The target is a BolA family transcriptional regulator from Pseudomonadota.

Target sequence: MESNKIEQIIKDGITNCSVKVVDDGFGHYEAEVISDIFKDIGTLDRHKMVFATLGSLVGNEIHALSLKTYTEDEHSN

Starting nanobody, numbered sequentially along the chain: QVQLQESGGGLVQAGGSLRLSCAVSGIIISDNNMYWYRQAPGKQRELVAIIRSKGRTAYADSAKGRFTISRDNTKNTVYLQMDNLKPEDTAVYYCNALRGDDVYWGQGTQVTVSS

Predicted starting complex, target first:
């Protein structure tokens, strides 16, 4: 599955976010998701929010997905 | 053991209002973050609103100013008041709770907004 399609699905499901997805070509993906919607939400719940947007793609088209989730303040430059 | 049951959906004309309810059993809503999602035909689920355990709310841009999430802790029930409804709000609306490793979904309630 193309990384850009995964980015679009996450962006459509969690508005107000910046998303970057990279892959290794073997169905393993890393996604960085930045949104202030994550304020006061623990990391496990943030990841489940992202998984909710992907639905059944996880376990089928996406063999492994590693998540990094941040608020704007948490994501330093 | 944990059950979430949505109700209050239906057919409404554009500009109208609906109030969705999510009756919850098996967990205490004031101890958990509670979520509303929606899924339109042919689309993936999108987040609509959050009410955090401490009571702070957050909304998707598509919902801001039109939708209000709230709760009644004595009834263990979460609400979504939807005002100024548009045809693009047509979807199945789902109540969601996250607890530890577990994810709980209701069966959903259909909202259809006609022009």
């Amino acid at each position: 599955m193309e990384s850009n399609k995964i980015e679009q699905i996450i962006k459509d499901g969690i508005t107000n976010c910046s998303v970057k997805v990279v892959d290794d070509g073997f169905g393993h993906y890393e996604a960085e998701v930045i949104s202030d919607i994550f304020k006061d939400i623990g990391t496990l719940d943030r990841h489940k929010m992202v998984f909710a947007t992907l639905g059944s793609l996880v376990g089928n088209e996406i063999h492994a997905l590693s998540l990094k989730t941040y608020t704007e303040d948490e994501h330093s430059n | 053991q944990v059950q979430l049951q949505e109700s209050g959906g239906g057919l409404v004309q554009a500009g109208g209002s609906l109030r969705l309810s999510c009756a919850v059993s098996g967990i205490i809503i004031s101890d958990n973050n509670m979520y509303w999602y929606r899924q339109a035909p042919g689309k993936q689920r999108e987040l609509v609103a959050i009410i955090r355990s401490k009571g702070r709310t957050a909304y998707a841009d598509s919902a801001k100013g039109r939708f209000t999430i709230s709760r009644d802790n004595t009834k263990n029930t979460v609400y979504l008041q939807m005002d100024n409804l548009k045809p693009e709000d047509t979807a199945v609306y789902y109540c969601n709770a996250l607890r530890g490793d577990d994810v709980y979904w209701g069966q959903g309630t259909q909202v259809t907004v006609s022009s």

All structures and binding outcomes here are computed predictions, not measurements.

The first mutant, L98→T, changes a CDR3 leucine that rests against the target's D45 and K48. Predicted affinity falls sharply, leaving no reliable binding pose. Threonine is shorter and more polar, and probably cannot cover the same stretch of helix. The starting design remains the baseline.

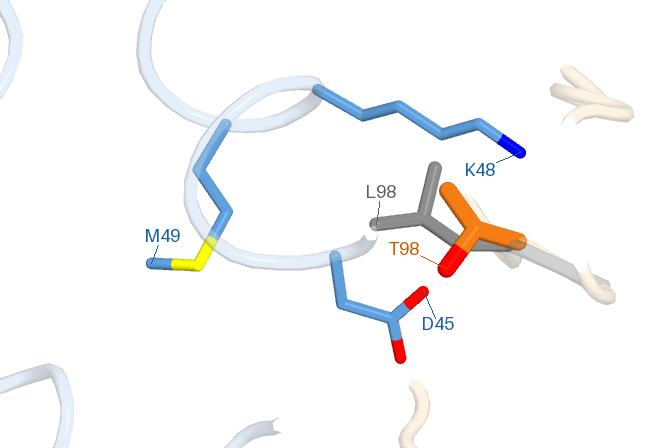
L98→T overlaid on the earlier pose near target D45, K48 and M49, with the old side chain gray, the new one orange and target residues blue. Throughout, dashed lines are the polar contacts of just the one model drawn; the text goes by what most predictions agree on, which may be fewer bonds.

In N33→D/Y35→W/D102→T, the original N33 grazes target D40, I41 and D45, Y35 leans on target M49, and D102 makes a backbone hydrogen bond to target K48. The combination is computed to be strongly unfavorable. Its placement is uncertain; an aspartate beside two target acids is one possible cause.

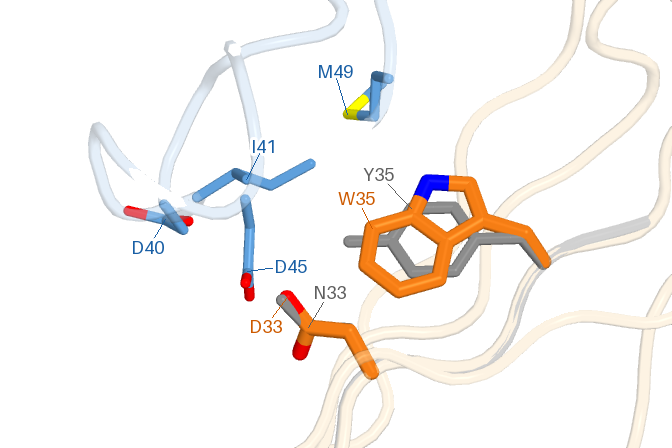
Y35→W and N33→D on the earlier pose, with target D40, I41, D45 and M49.

R56→K/L98→W/D102→V alters the salt bridge from R56 to target D40, along with the contacts of L98 and D102 at target K48. It scores far below the baseline. No convincing complex forms in the model; tryptophan may be too bulky, though any of the swaps could contribute.

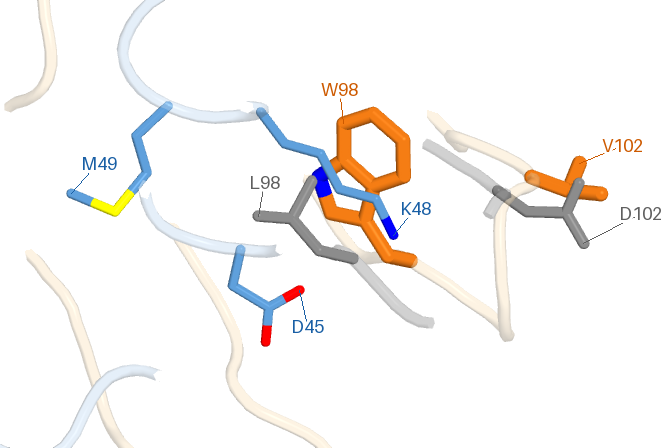
L98→W and D102→V beside target D45, K48 and M49.

I50→V/D102→L shortens a CDR2 isoleucine lying against target I37 and again replaces D102. The pair is expected to hurt badly, and the pose becomes unreliable. Losing a carbon at position 50 might loosen the hydrophobic fit.

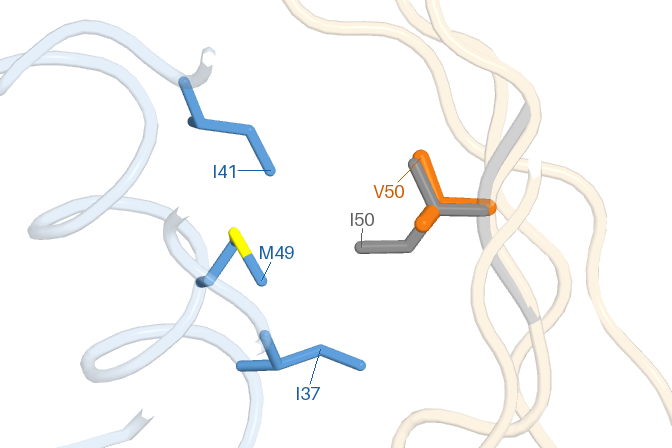
I50→V from I50→V/D102→L on the earlier pose, with target I37, I41 and M49.

I50→V/V103→P pairs the same shortening with a swap of the valine touching target K48. This is predicted to be highly deleterious, with no clear docking. The shared I50→V is a suspect, but proline could also distort CDR3.

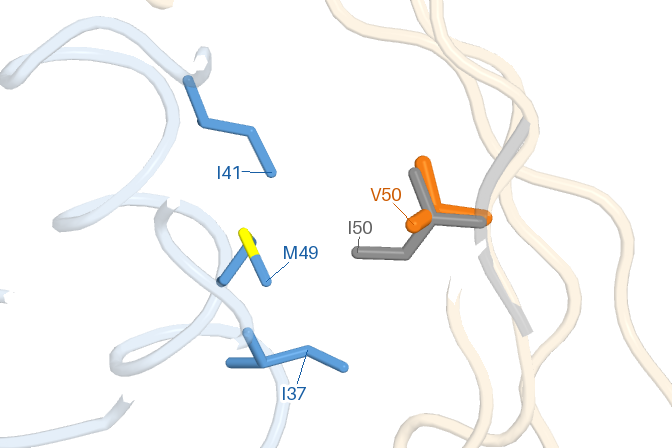
I50→V from I50→V/V103→P on the earlier pose, with target I37, I41 and M49.

N33→L/R56→D/D101→Y replaces the lightly engaged N33, the arginine paired with target D40, and an aspartate with a backbone hydrogen bond to target K48. Predicted affinity falls steeply. The model cannot settle on a pose, plausibly because D56 would repel the acid that R56 attracted.

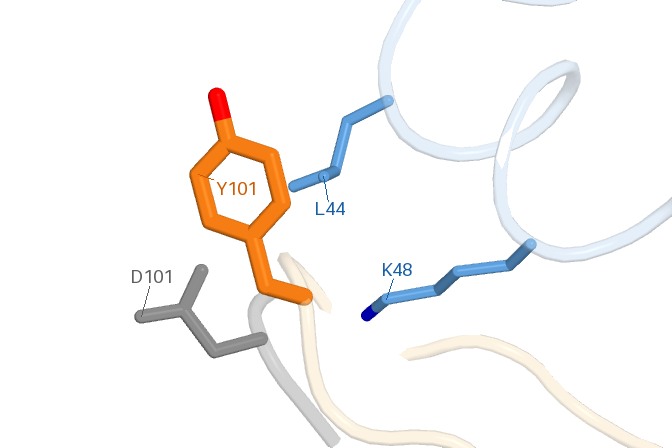
D101→Y on the earlier pose, with target L44 and K48.

R99→Q neutralizes a CDR3 arginine that only brushes target K48. The swap is predicted to be neutral and is not kept. Glutamine stays just as peripheral, suggesting that this positive charge contributes little.

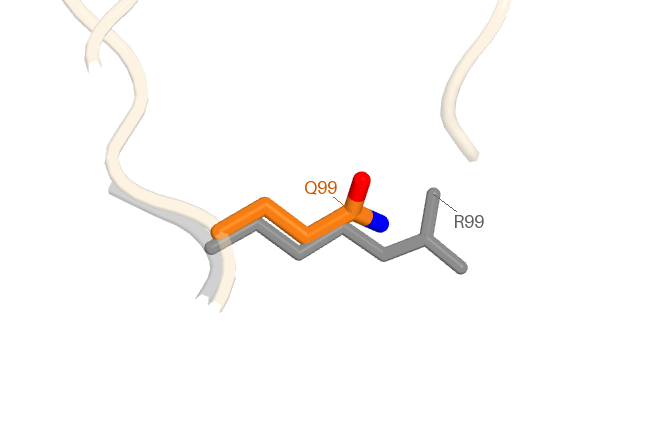
R99→Q, with no target residue close enough to draw.

R52→K changes a CDR2 arginine that hydrogen-bonds to the backbone of target I37 and K39. The mutant scores above the baseline and replaces it. Lysine keeps the K39 bond, loses the I37 bond and settles against target I41, while the nanobody's N33 and Y35 gain hydrogen bonds to target D45. The slimmer side chain may let the surfaces seat more closely.

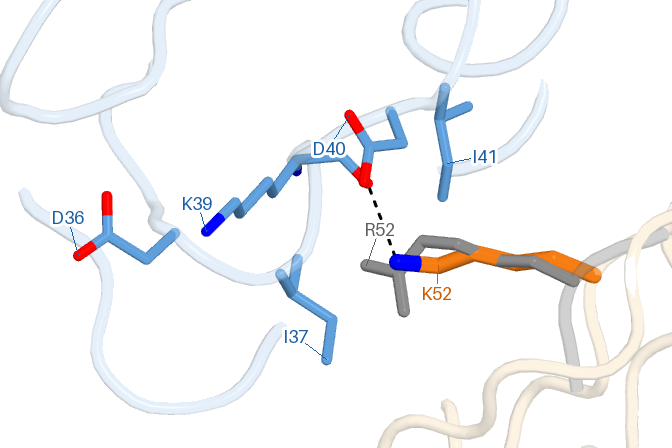
R52→K among target D36, I37, K39, D40 and I41.

With K52 in place, A58→V/R99→D/V103→E alters a faint contact with target I37 at position 58, a faint one with target K48 at 99, and a firmer one with K48 at 103. It is computed to be very unfavorable. There is no trustworthy pose, and the contacts do not explain why.

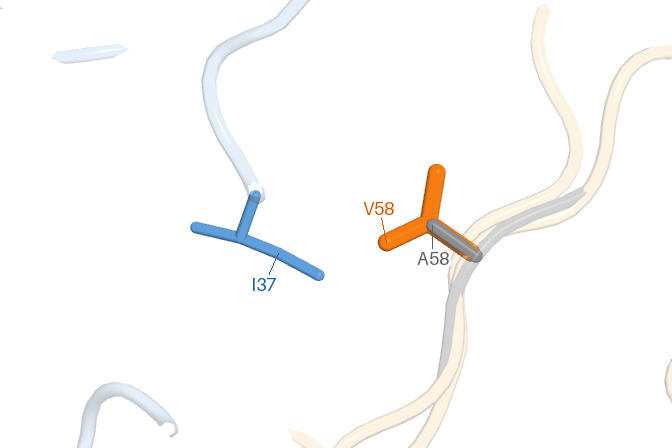
A58→V on the earlier pose, beside target I37.

Y35→L/R99→D/D101→G replaces the tyrosine touching target D45 and M49, the peripheral R99, and the aspartate whose backbone bonds to target K48. Predicted affinity rises, and all three swaps enter the baseline.

L35 keeps the M49 contact but gives up the D45 hydrogen bond, and D99 only skims D45. CDR3 loses its backbone bonds to target K48, G101 bonds to target D45 instead, and L98 shifts from K48 to M49. The nanobody's A58 now meets target I37, and K52 regains its bond to that residue's backbone. Glycine's flexibility may allow the rearrangement, but no single swap can be credited.

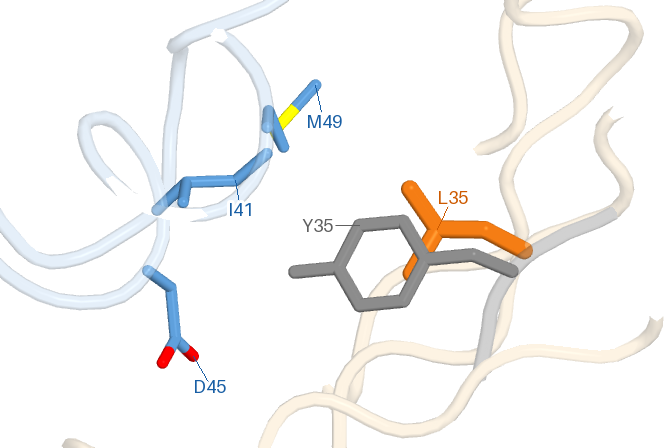
Y35→L beside target I41, D45 and M49.

N33→Y/L98→V/G101→R changes three residues that contact target D45: N33 by a hydrogen bond, G101 through its backbone, and L98, which also touches target M49. The mutant is expected to hurt severely and has no dependable pose. Disturbing so much around one target residue is a likely cause.

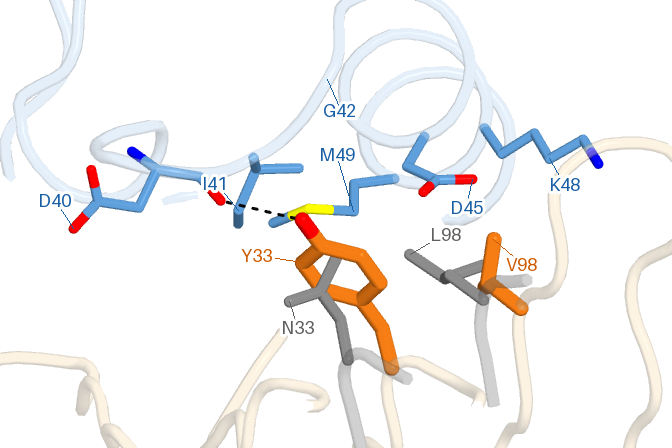
N33→Y and L98→V near target D40, I41, G42, D45, K48 and M49.

A58→V, this time alone, enlarges the alanine now resting on target I37. It scores level with the baseline, so alanine stays. Valine makes the same contact, so its size is not a convincing explanation by itself for the earlier loss with A58→V/R99→D/V103→E.

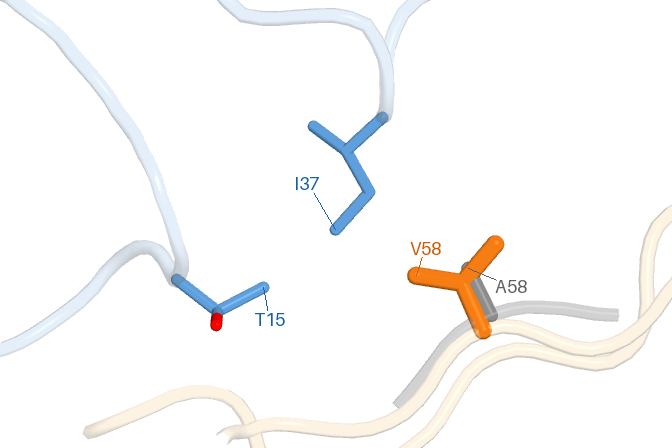
A58→V beside target T15 and I37.

I50→D puts an acid in place of the isoleucine now touching both I37 and I41 of the target. The swap is predicted to be strongly deleterious, and no credible pose survives. Burying a charge against two hydrocarbon side chains would cost it water without supplying a partner.

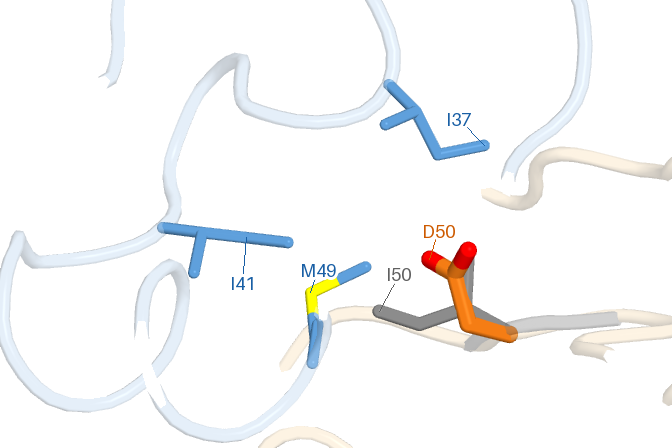
I50→D on the earlier pose, with target I37, I41 and M49.

Y59→A removes a CDR2 ring that makes only glancing contact with target T15. Predicted affinity holds roughly steady, and the baseline is unchanged. Alanine has the same marginal contact, so the ring appears to add little.

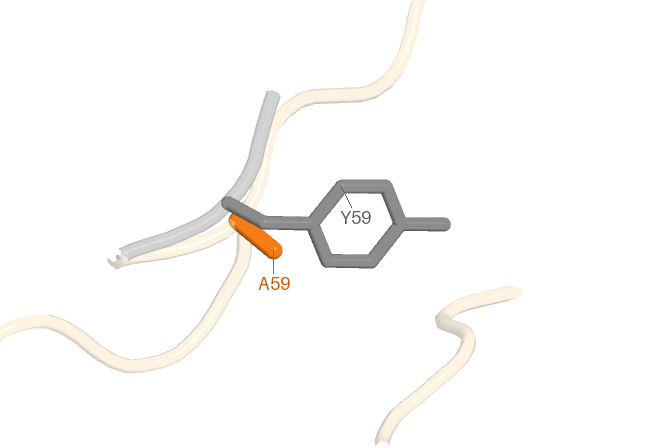
Y59→A, with no target residue near enough to show.

I50→L/K52→Y/Y59→H changes the isoleucine on target I37 and I41, the lysine bonded to the backbone of target I37 and K39, and the tyrosine near target T15. It scores far below the baseline, with its position unresolved. Since position 59 tolerates alanine, suspicion falls on leucine's different branching or the loss of lysine's flexible hydrogen-bond donor.

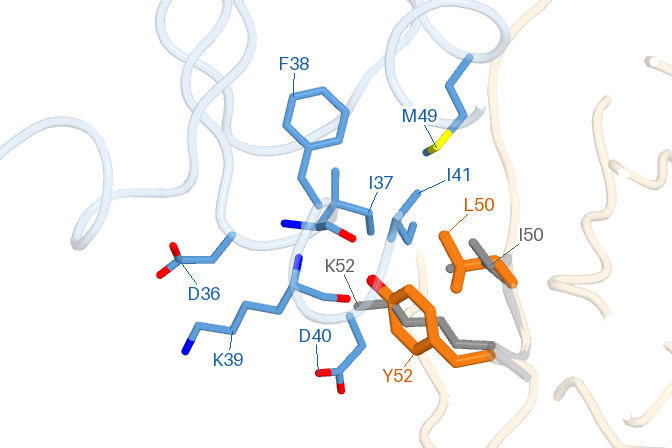
K52→Y and I50→L on the earlier pose, with target D36 through I41 and M49.

I50→L/L98→N alters two hydrophobic contacts, one with target I37 and I41, the other with target D45 and M49. Predicted affinity falls a long way, and the docking is again uncertain. Asparagine, like threonine, may be too short and polar at 98, though L50 could share the blame.

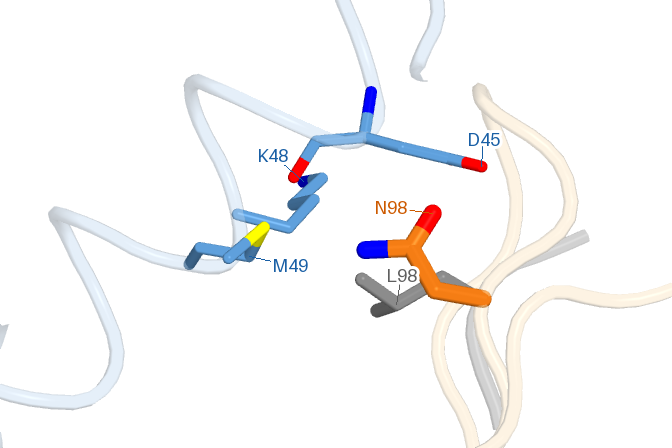
L98→N on the earlier pose, with target D45, K48 and M49.

V103→Y exchanges the valine against target K48 for an aromatic ring. This is computed to be unfavorable and is dropped. Tyrosine still touches K48, so the contacts leave the decline unexplained.

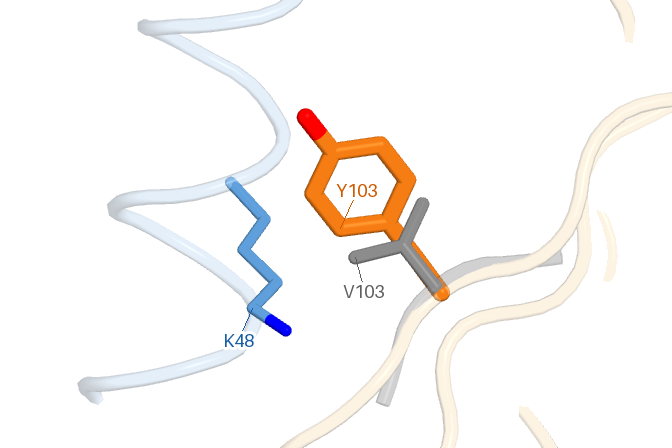
V103→Y beside target K48.

S53→R/V103→E changes a CDR2 serine with no lasting target contact and the same valine on K48. The pair is predicted to be beneficial and becomes the baseline. E103 keeps the contact with target K48 and adds a salt bridge, L98 moves from target M49 back to K48, and R53 finds no steady partner. The salt bridge is the likeliest reason, although neither swap is tested alone. V103→E also appears in the poorly scoring A58→V/R99→D/V103→E, so its value seems to depend on the surrounding sequence.

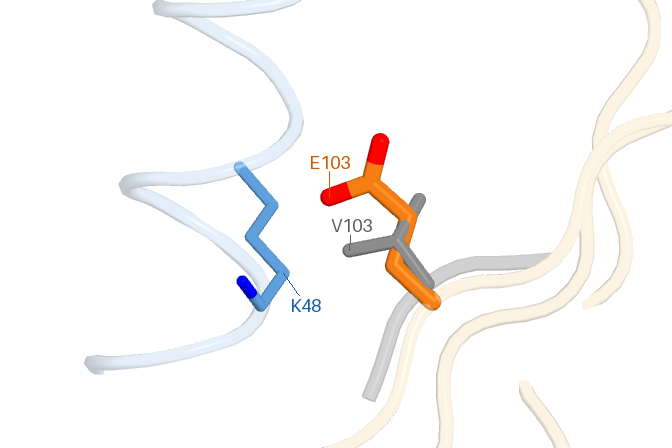
V103→E beside target K48.

The best design overall carries Y35→L/R52→K/S53→R/R99→D/D101→G/V103→E. It scores far above the starting nanobody, and its interface is predicted with confidence.

Final sequence: QVQLQESGGGLVQAGGSLRLSCAVSGIIISDNNMLWYRQAPGKQRELVAIIKRKGRTAYADSAKGRFTISRDNTKNTVYLQMDNLKPEDTAVYYCNALDGGDEYWGQGTQVTVSS

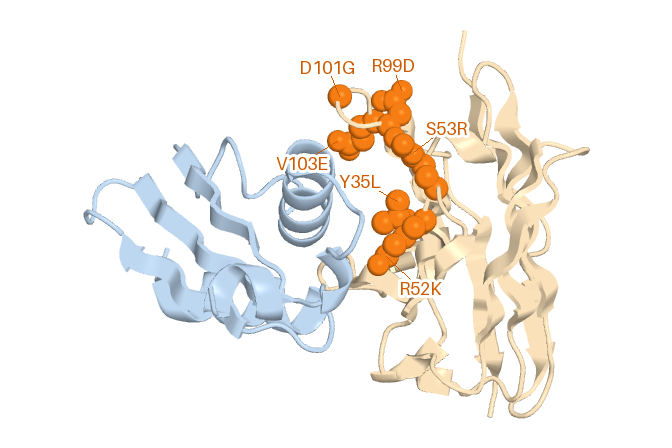
The whole final complex, with the target pale blue, the nanobody pale orange and side chains that differ from the start as orange spheres.

For this target, the predictions favor well-fitted aliphatic side chains at the center: I50 against target I37, and L98 along target D45 and K48. Every mutant altering either position scores far lower, though only I50→D and L98→T isolate the effect. Nearby, the nanobody's L35 covers target M49, and alanine or valine at 58 suits target I37.

Around this center, the predictions favor matched polar groups. Lysine does better than arginine at 52, reaching the backbone of target I37 and K39. R56 pairs with target D40, E103 pairs with target K48, and N33 and the CDR3 backbone, through G100 in the final model, hydrogen-bond to target D45. The framework supplies further, untested contacts: Y37 and W105 on target A52, Q44 on target I9, E46 and L47 at target G13, and A60 and D61 at the target's T15–N16 loop.

Positions 59 and 99 look tolerant. The swaps to avoid are an acid at 50, a short polar residue at 98, tyrosine at 103 and, on weaker evidence from combined mutants, acids at 33 or 56, where they would face the target's own aspartates.